Designing a minibinder for an ArsR family regulator

A phenylalanine on a strand marks this site on the target, an ArsR family transcriptional regulator from Clostridia. Nearby lie a lysine-bearing loop and a helix that presents serines, a histidine and several positive charges.

The target sequence: MAKSEYTCDCTVIHQNVVDEVRDVMLTDYEYNRAAMFFKVLGEPTRFKIIWALSKREMCVCDIANLLNMTKSAVSHQLGSLRKADLVKFRRDGKTVYYSLADEHVEGMMHAGLEHVNE

The starting binder, 91 residues long: NLEEEEVNMELVFAYMMDYLVEIEDRIGSEEKLKKILEYVDIAFKNSKTFKEMSKFIANFEKKIGLEEFGKEFEEKMKEILEKVLKEEAEQ

Co-folded model of the target and the binder:
């Protein structure tokens, strides 16, 4: 295209910087996935659940007791977290235990908390 | 027989919530979702067997004002209950 309709009309564009950054931009797919991941974490109730699970794996009843929520409300939140690949569960007899999906989840929470407490 | 067997209600709960999350955009209302969750709490509290849970999910859509779903919830919950019982029987 000779000119993009989204090009700004600025007096100074540092084209070498723009080109350098363009070469390392992600795909739209990657942006949407990453944004969804943070959007799920950005809700206070889900953040509390993830924080609790970073300390110990827990069953729904214990999470509900800790947070003063109904079992179904906790279970629904855990379902949303499972869809986002933030938590997983395992069966042990009649009990289902939830835990963080991997170490990256805990690392991101600590980074976020460290930032806001600066 | 299978109708009188106790189900692992926590597994049923987990699978039910996967389904509810999958369809919550179609439900479209926080008020309706809250009613669904309240009913699920009642069913979980009062059911330990396939037969008991089946009774609670009968006419579910009518009870919570989601007749547009027909019997979708009822059929899905039966599918989940059978899945959990089958997984336990394979032990």
């Amino acid at each position: 295209m000779a000119k993009s309709e989204y090009t700004c009309d600025c007096t100074v564009i540092h084209q070498n910087v723009v080109d350098e950054v363009r070469d390392v931009m992600l795909t739209d797919y990657e942006y949407n996935r990453a944004a969804m991941f943070f959007k799920v974490l950005g809700e206070p109730t889900r953040f509390k659940i993830i924080w609790a699970l970073s300390k110990r794996e827990m069953c729904v009843c214990d999470i509900a007791n800790l947070l003063n929520m109904t079992k179904s409300a906790v279970s629904h939140q855990l379902g949303s977290l499972r869809k986002a690949d933030l938590v997983k569960f395992r069966r042990d007899g009649k009990t289902v235990y939830y835990s963080l999906a991997d170490e990256h989840v805990e690392g991101m929470m600590h980074a976020g908390l460290e930032h806001v407490n600066e | 027989n299978l109708e009188e067997e106790e189900v692992n209600m926590e597994l049923v709960f987990a699978y039910m919530m996967d389904y509810l999350v999958e369809i919550e955009d179609r439900i479209g209302s926080e008020e309706k979702l809250k009613k669904i969750l309240e009913y699920v709490d009642i069913a979980f509290k009062n059911s330990k067997t396939f037969k008991e849970m089946s009774k609670f999910i009968a006419n579910f859509e009518k009870k919570i004002g989601l007749e547009e779903f027909g019997k979708e919830f009822e059929e899905k919950m039966k599918e989940i209950l059978e899945k959990v019982l089958k997984e336990e029987a394979e032990q």

Every structure and every shift in binding described here is computed, not measured.

At the start, the binder's first helix runs from the target's strand residues Phe89 and Val96 to its helix around His76, while the binder's second helix meets target Ser72 and His76. This design is the first running best, and each step makes its changes on whichever design holds that place.

Do Ala14 to Ile, Met17 to Leu, Glu24 to Ile and Gln91 to Gly together help, hurt or do neither? They are predicted to hurt badly. In the starting binder's first helix, Ala14 rests on target Phe89, Met17 covers target Ser75 and His76, and Glu24 hydrogen-bonds to that histidine. The binder's terminal Gln91 only grazes target Arg91. The variant cannot be placed reliably on the target. Isoleucine cannot replace the glutamate's hydrogen bond and may crowd position 14, but no single change can be blamed.

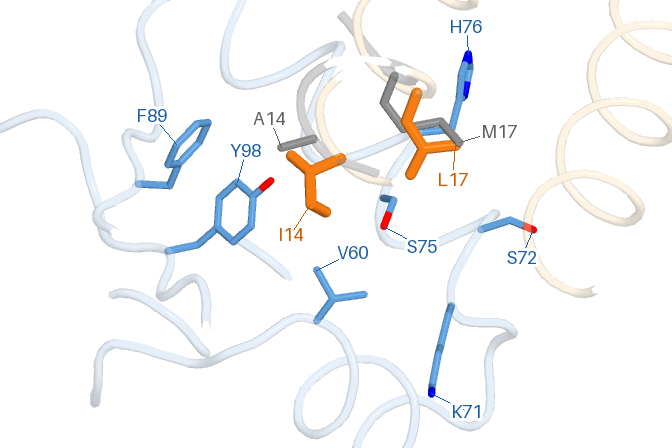
Met17 to Leu and Ala14 to Ile are overlaid on the earlier pose, with old side chains gray, new ones orange, and target residues including Ser75, His76 and Phe89 blue. The close-ups each come from a single predicted structure, whose polar contacts are dashed; the description keeps to bonds found in a majority of the models.

Is the combination of Glu10 to Trp, Val21 to His and Leu37 to His an upgrade? No, it is a large predicted downgrade. Binder Glu10 lies against target Thr95 and Val96, bonding to the latter's backbone. Val21 meets target Gly79, Ser80 and Lys83, and Leu37 meets target Ser72 and His76. With the changes, no dependable bound arrangement emerges, perhaps because rigid rings fit these close contacts poorly.

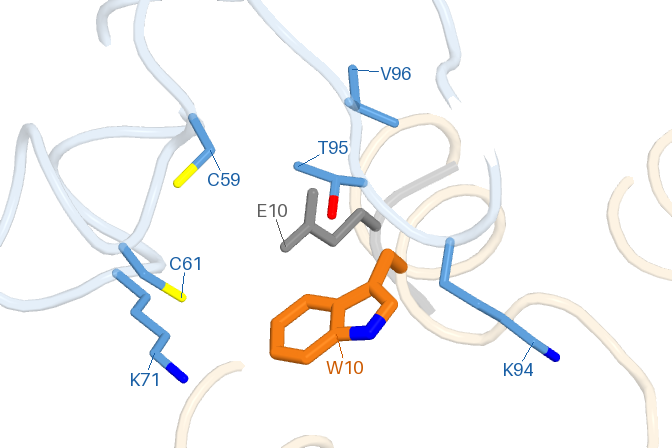
Glu10 to Trp is overlaid on the earlier pose beside target Lys94, Thr95 and Val96.

Assume Leu11 to Ser is introduced alone. Is binding predicted to drop? Yes, steeply. From the binder's first helix, Leu11 nestles against target Phe89 and Val96, and with serine the binder's placement becomes uncertain. A small polar side chain probably cannot cover this greasy patch as leucine does.

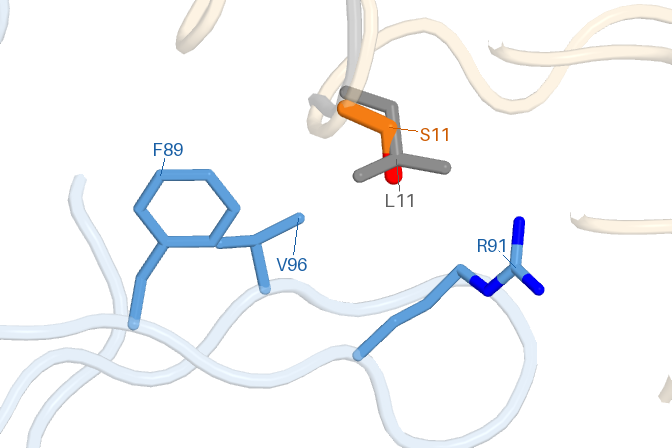
Leu11 to Ser is shown with target Phe89, Arg91 and Val96.

What is the verdict on Glu6 to Asp, Asn8 to Ser and Lys45 to Glu: tighter, looser or the same? Tighter, by prediction. In the binder's opening loop, Asn8 hydrogen-bonds to the backbone of target Gly93, whereas Ser8 bonds to the backbone of target Lys94 and still leans on that residue. Position 6 only brushes the lysine either way, and position 45, in the second helix, has no lasting contact. Elsewhere, binder Glu88 gains a salt bridge to target Arg91. Both the shifted bond and the extra negative charge may suit this basic site, though the step cannot separate them. All three changes carry forward into the new running best.

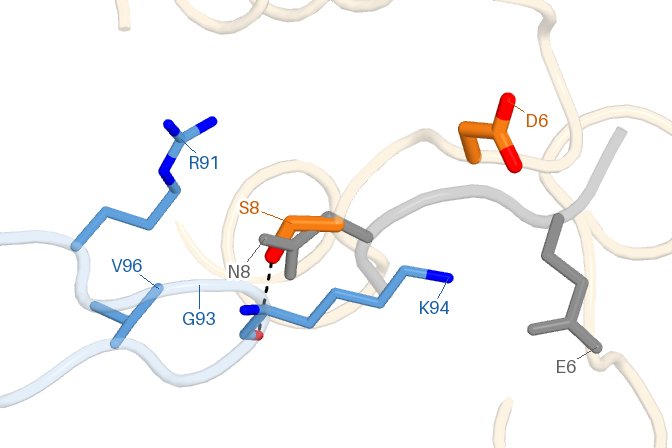
Asn8 to Ser and Glu6 to Asp appear near target Arg91, Gly93 and Lys94.

Does Ala14 to Phe leave binding unchanged? No, predicted binding falls sharply. Alanine touches only target Phe89, while the new ring also reaches target Arg82, Val96 and Tyr98. However, binder Leu11 and Tyr15 both lose their hold on Phe89, and the contacts around target Arg91 reshuffle. The ring seems to win its own contacts by displacing its neighbours.

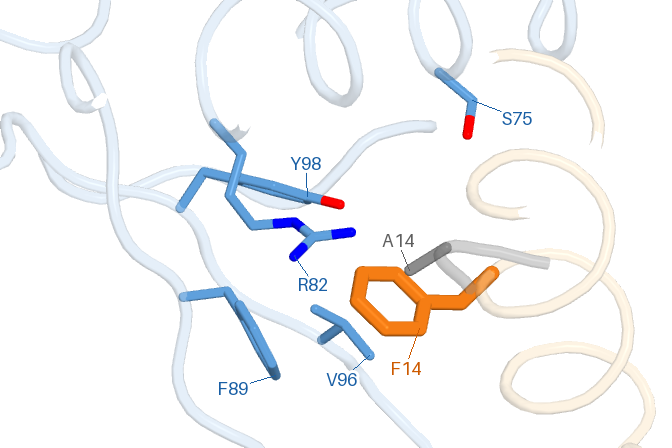
Ala14 to Phe is drawn among target Arg82, Phe89, Val96 and Tyr98.

Is Phe69 to Leu an upgrade over the running best? No, the prediction is a sideways move. This binder loop position has no sustained contact with the target as either residue, which probably explains the indifference. A contact between binder Gln91 and target Arg91 disappears at little apparent cost, and the change is not kept.

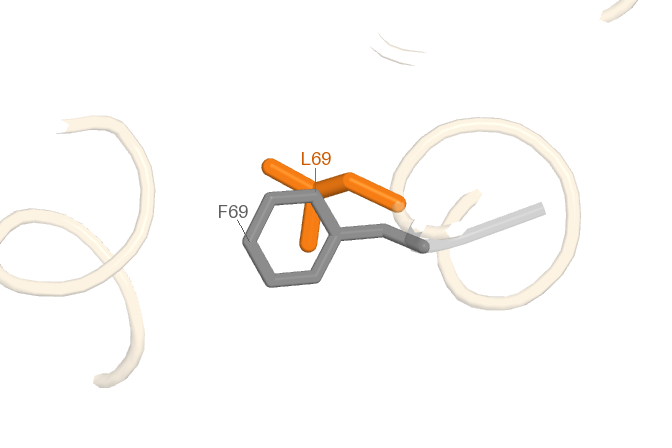
Phe69 to Leu is shown with no target residue near enough to draw.

How would you rate Ala14 to Glu, Leu37 to Arg and Glu88 to Ile: helpful, harmful or neutral? Very harmful to computed binding. Glu14 trades contact with target Phe89 for hydrogen bonds to target Ser75 and Tyr98. Arg37 keeps leucine's contacts and adds a bond to target His76, while Ile88, in the fourth helix, gives up the salt bridge to target Arg91. The new bonds may not repay the cost of pulling charged groups out of water, although the lost bridge could matter too.

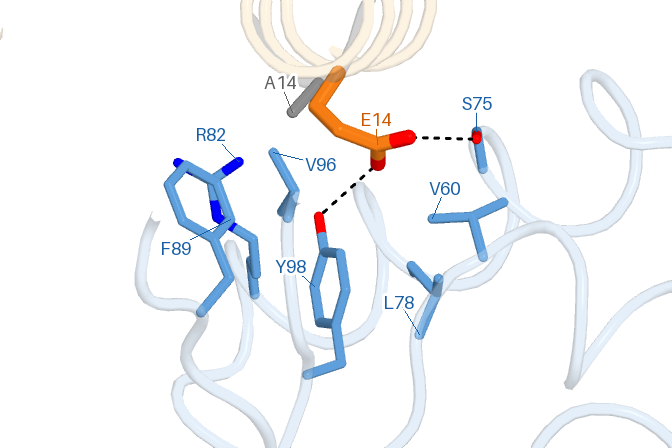
Ala14 to Glu appears with target Ser75, Phe89 and Tyr98.

Is Val21 to Thr an upgrade? No, it is modelled as a severe downgrade. Valine, on the binder's first helix, fits against target Gly79, Ser80 and Lys83, but threonine retains only the glycine. The two side chains have nearly the same shape, so swapping a methyl for a hydroxyl likely spoils a snug nonpolar contact.

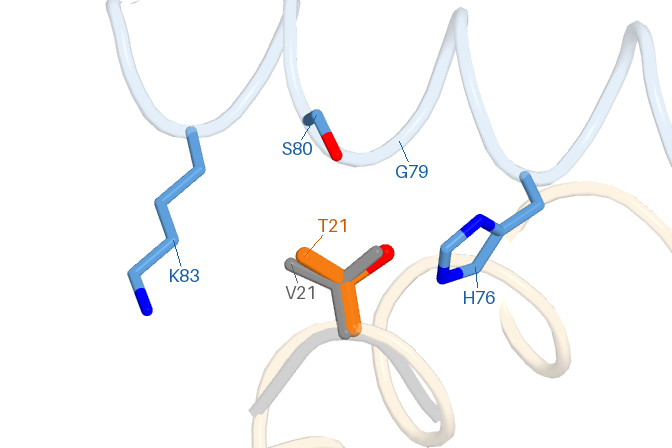
Val21 to Thr faces target Gly79, Ser80 and Lys83.

Suppose Glu24 to Tyr is introduced. Is binding expected to drop? Yes, a large drop is predicted. The glutamate hydrogen-bonds to target His76, and the tyrosine variant has no trustworthy position on the target. Tyrosine can form hydrogen bonds too, but its bulky, uncharged ring may be unable to present one in the same place.

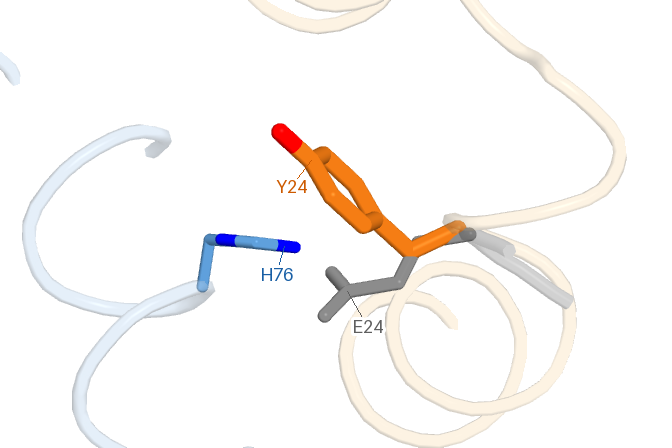
Glu24 to Tyr is shown beside target His76.

Does Glu87 to Asp make binding tighter, looser or the same? About the same, as computed. In the binder's fourth helix, Glu87 hardly reaches target Arg91, whereas Asp87 forms a salt bridge and a backbone hydrogen bond with it. Binder Gln91 meanwhile loses its bond to that arginine, so gains and losses may cancel. The running best keeps Glu87.

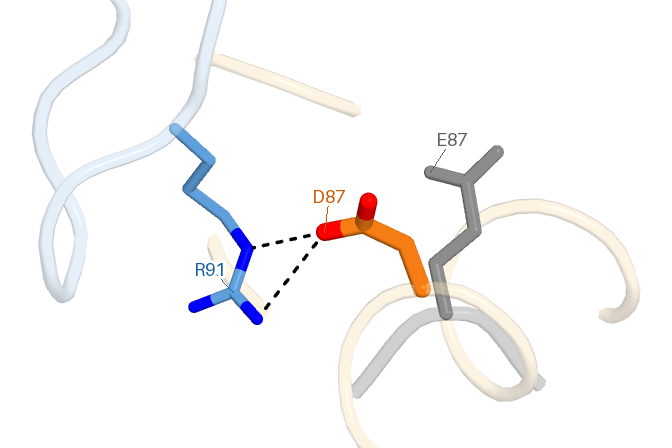
Glu87 to Asp is shown beside target Arg91.

Is binding unchanged by Asp18 to Gln? No, it is predicted to go far down. Asp18, in the binder's first helix, forms a salt bridge with target Arg82. Glutamine still hydrogen-bonds to the arginine and lies against both it and target Phe89, yet it carries no charge. The charge pairing appears to be worth more than the added contact.

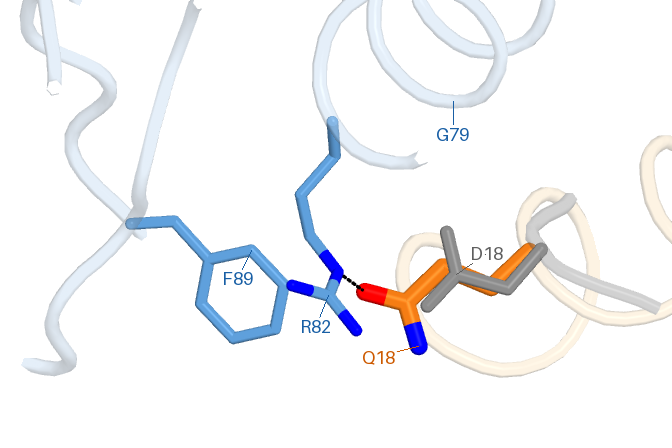
Asp18 to Gln is drawn with target Gly79, Arg82 and Phe89.

Does Leu37 to Phe improve on the running best? No, it is a predicted downgrade. Leucine touches target Ser72 and His76 and makes a backbone hydrogen bond to the serine. Phenylalanine keeps only the histidine contact, and binder Met17 also parts from Ser72. The larger ring may prop the binder away from this end of the target helix.

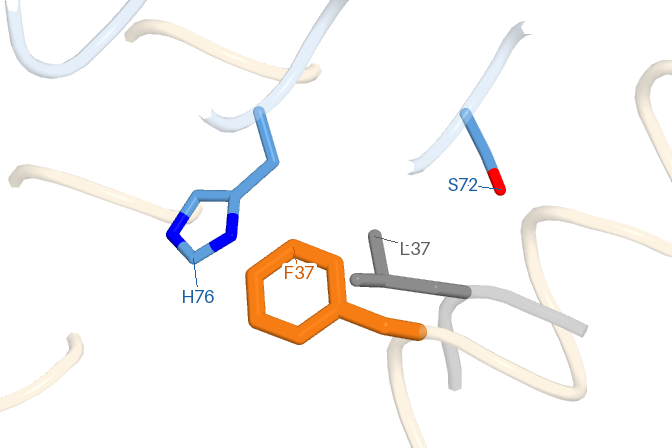
Leu37 to Phe appears next to target Ser72 and His76.

Do Glu10 to Ser, Val21 to Leu, Glu24 to Tyr and Gln91 to Asp help, hurt or leave things level? They hurt predicted binding greatly. The original residues engage, in order, the target's strand at Val96, its helix around Gly79, its His76 and its Arg91. The variant yields no convincing complex to compare with them. Tyr24 is already damaging alone, so this step says little about the other three changes.

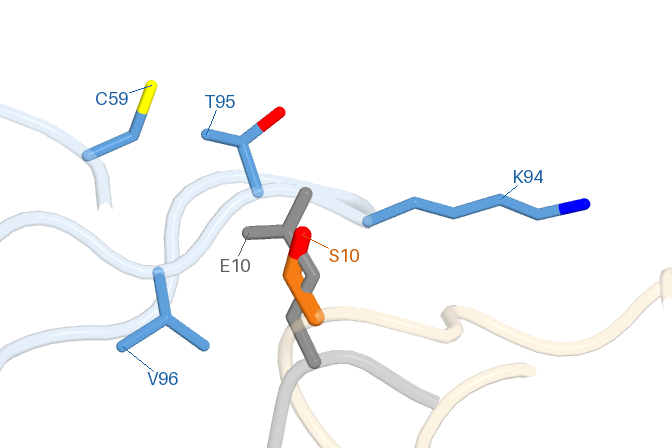
Glu10 to Ser is shown with target Lys94, Thr95 and Val96.

Is Phe13 to Ser an upgrade? Yes, a predicted upgrade. On the binder's first helix, phenylalanine lies across target Lys71, Ser72 and Ser75, a polar surface, whereas serine hydrogen-bonds to Ser75. Binder Val40 now meets target Ser72, and binder Asp6 and Glu88 engage target Lys94, though binder Phe44 leaves target Lys71. A small hydroxyl group plausibly matches this surface better and lets the helices settle closer. Ser13 joins the running best.

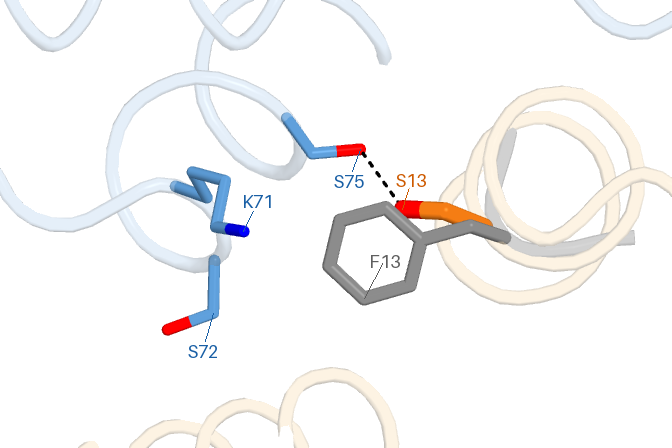
Phe13 to Ser faces target Lys71, Ser72 and Ser75.

Assume Glu10 to Asp, Glu24 to Arg, Asp41 to Asn and Glu88 to Leu arrive together. Is binding predicted to drop? Yes, heavily. Beforehand, Glu10 bonds to the backbone of target Val96, Glu24 to target His76 and Asp41 to target Ser72, while Glu88 pairs with target Lys94. Afterwards, the binder cannot be positioned with any certainty. Removing three negative charges and adding a positive one probably sits badly with a site rich in lysine and arginine.

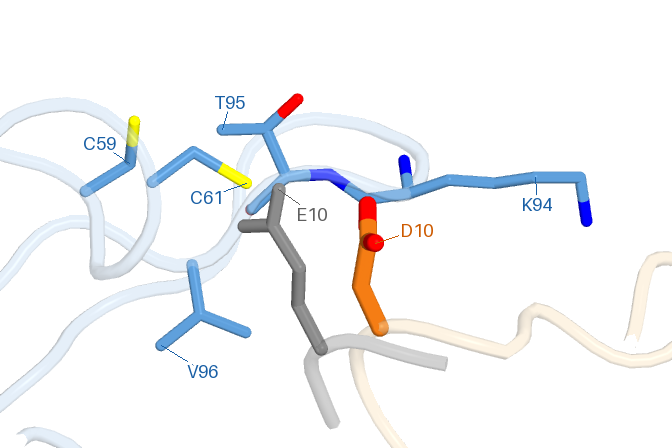
Glu10 to Asp is overlaid on the earlier pose near target Lys94, Thr95 and Val96.

What is your verdict on Val7 to Ile, Glu10 to Asp, Val12 to Ala and Val40 to Leu: tighter, looser or the same? Modelled binding is tighter. Asp10 preserves glutamate's contacts with target Thr95 and Val96, so it seems unlikely to be the sole cause of the previous step's drop. Binder position 7 still skims target Lys94, position 12 stays out of regular contact, and Leu40 touches target Ser72 less than valine does. A backbone hydrogen bond to that serine passes from binder Leu37 to Asp41, and binder Glu45 reaches target Lys71. These small shifts do not clearly explain the gain. All four changes carry forward.

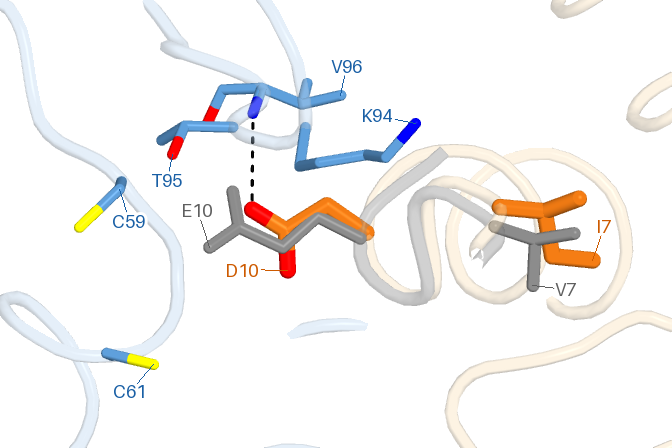
Glu10 to Asp and Val7 to Ile appear with target Lys94, Thr95 and Val96.

Does Ser8 to Gln leave binding as it is? No, predicted binding goes down a long way. Glutamine keeps serine's bond to the backbone of target Lys94 and adds one to target Gly93. But binder Asp6 loses its bond to Lys94, Asp10 stops resting on target Thr95, and Leu11 comes off target Val96. The longer side chain may lift this stretch of the binder, and Ser8 stays.

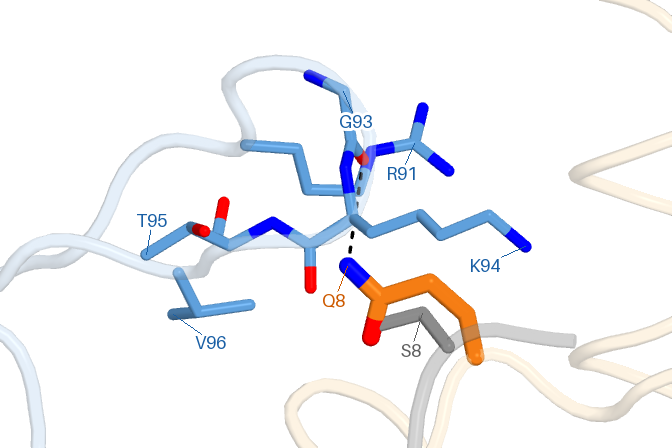
Ser8 to Gln is drawn with target Gly93, Lys94, Thr95 and Val96.

The best design overall combines Glu6 to Asp, Val7 to Ile, Asn8 to Ser, Glu10 to Asp, Val12 to Ala, Phe13 to Ser, Val40 to Leu and Lys45 to Glu. It is predicted to bind far better than the start, with a confidently modelled interface.

Its sequence: NLEEEDISMDLASAYMMDYLVEIEDRIGSEEKLKKILEYLDIAFENSKTFKEMSKFIANFEKKIGLEEFGKEFEEKMKEILEKVLKEEAEQ

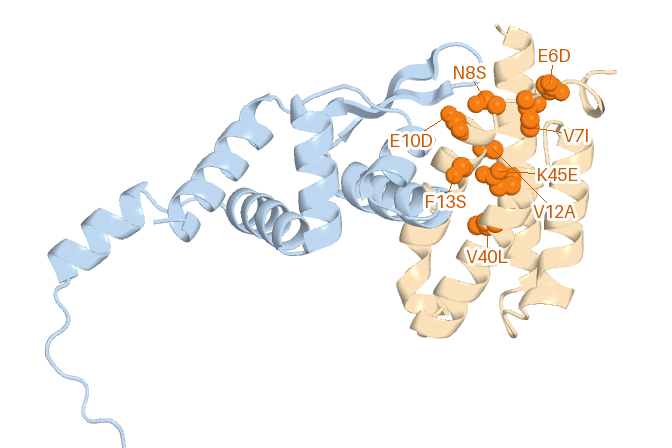
The final complex shows the target in pale blue and the binder in pale orange, with side chains that differ from the start as orange spheres.

The predictions favor a binder whose first helix carries most of the interface. They prefer nonpolar Leu11 over target Phe89 and Val96, a small Ala14 beside that phenylalanine, and Val21 against target Gly79, Ser80 and Lys83. Polar partners complete this face: Ser13 for target Ser75, a charged Asp18 for target Arg82, and Glu24 for target His76. From the second helix, Leu37 suits that histidine's neighbourhood better than phenylalanine does.

At the target's loop and strand, the favored design places a compact Ser8 and an acidic residue at position 10, both bonding to backbone. It also keeps Met17 on the target helix and Asp41 on target Ser72, and pairs Glu45 with target Lys71 and Glu88 with target Arg91 and Lys94, although these four positions are never tested alone.

The predictions argue against bulk at binder positions 8, 14 and 37, small polar replacements at 11 and 21, and loss of the acids at 18 and 24. Extra contacts at one residue are a poor guide to predicted binding when they cost a charge pair or pull its neighbours off the target.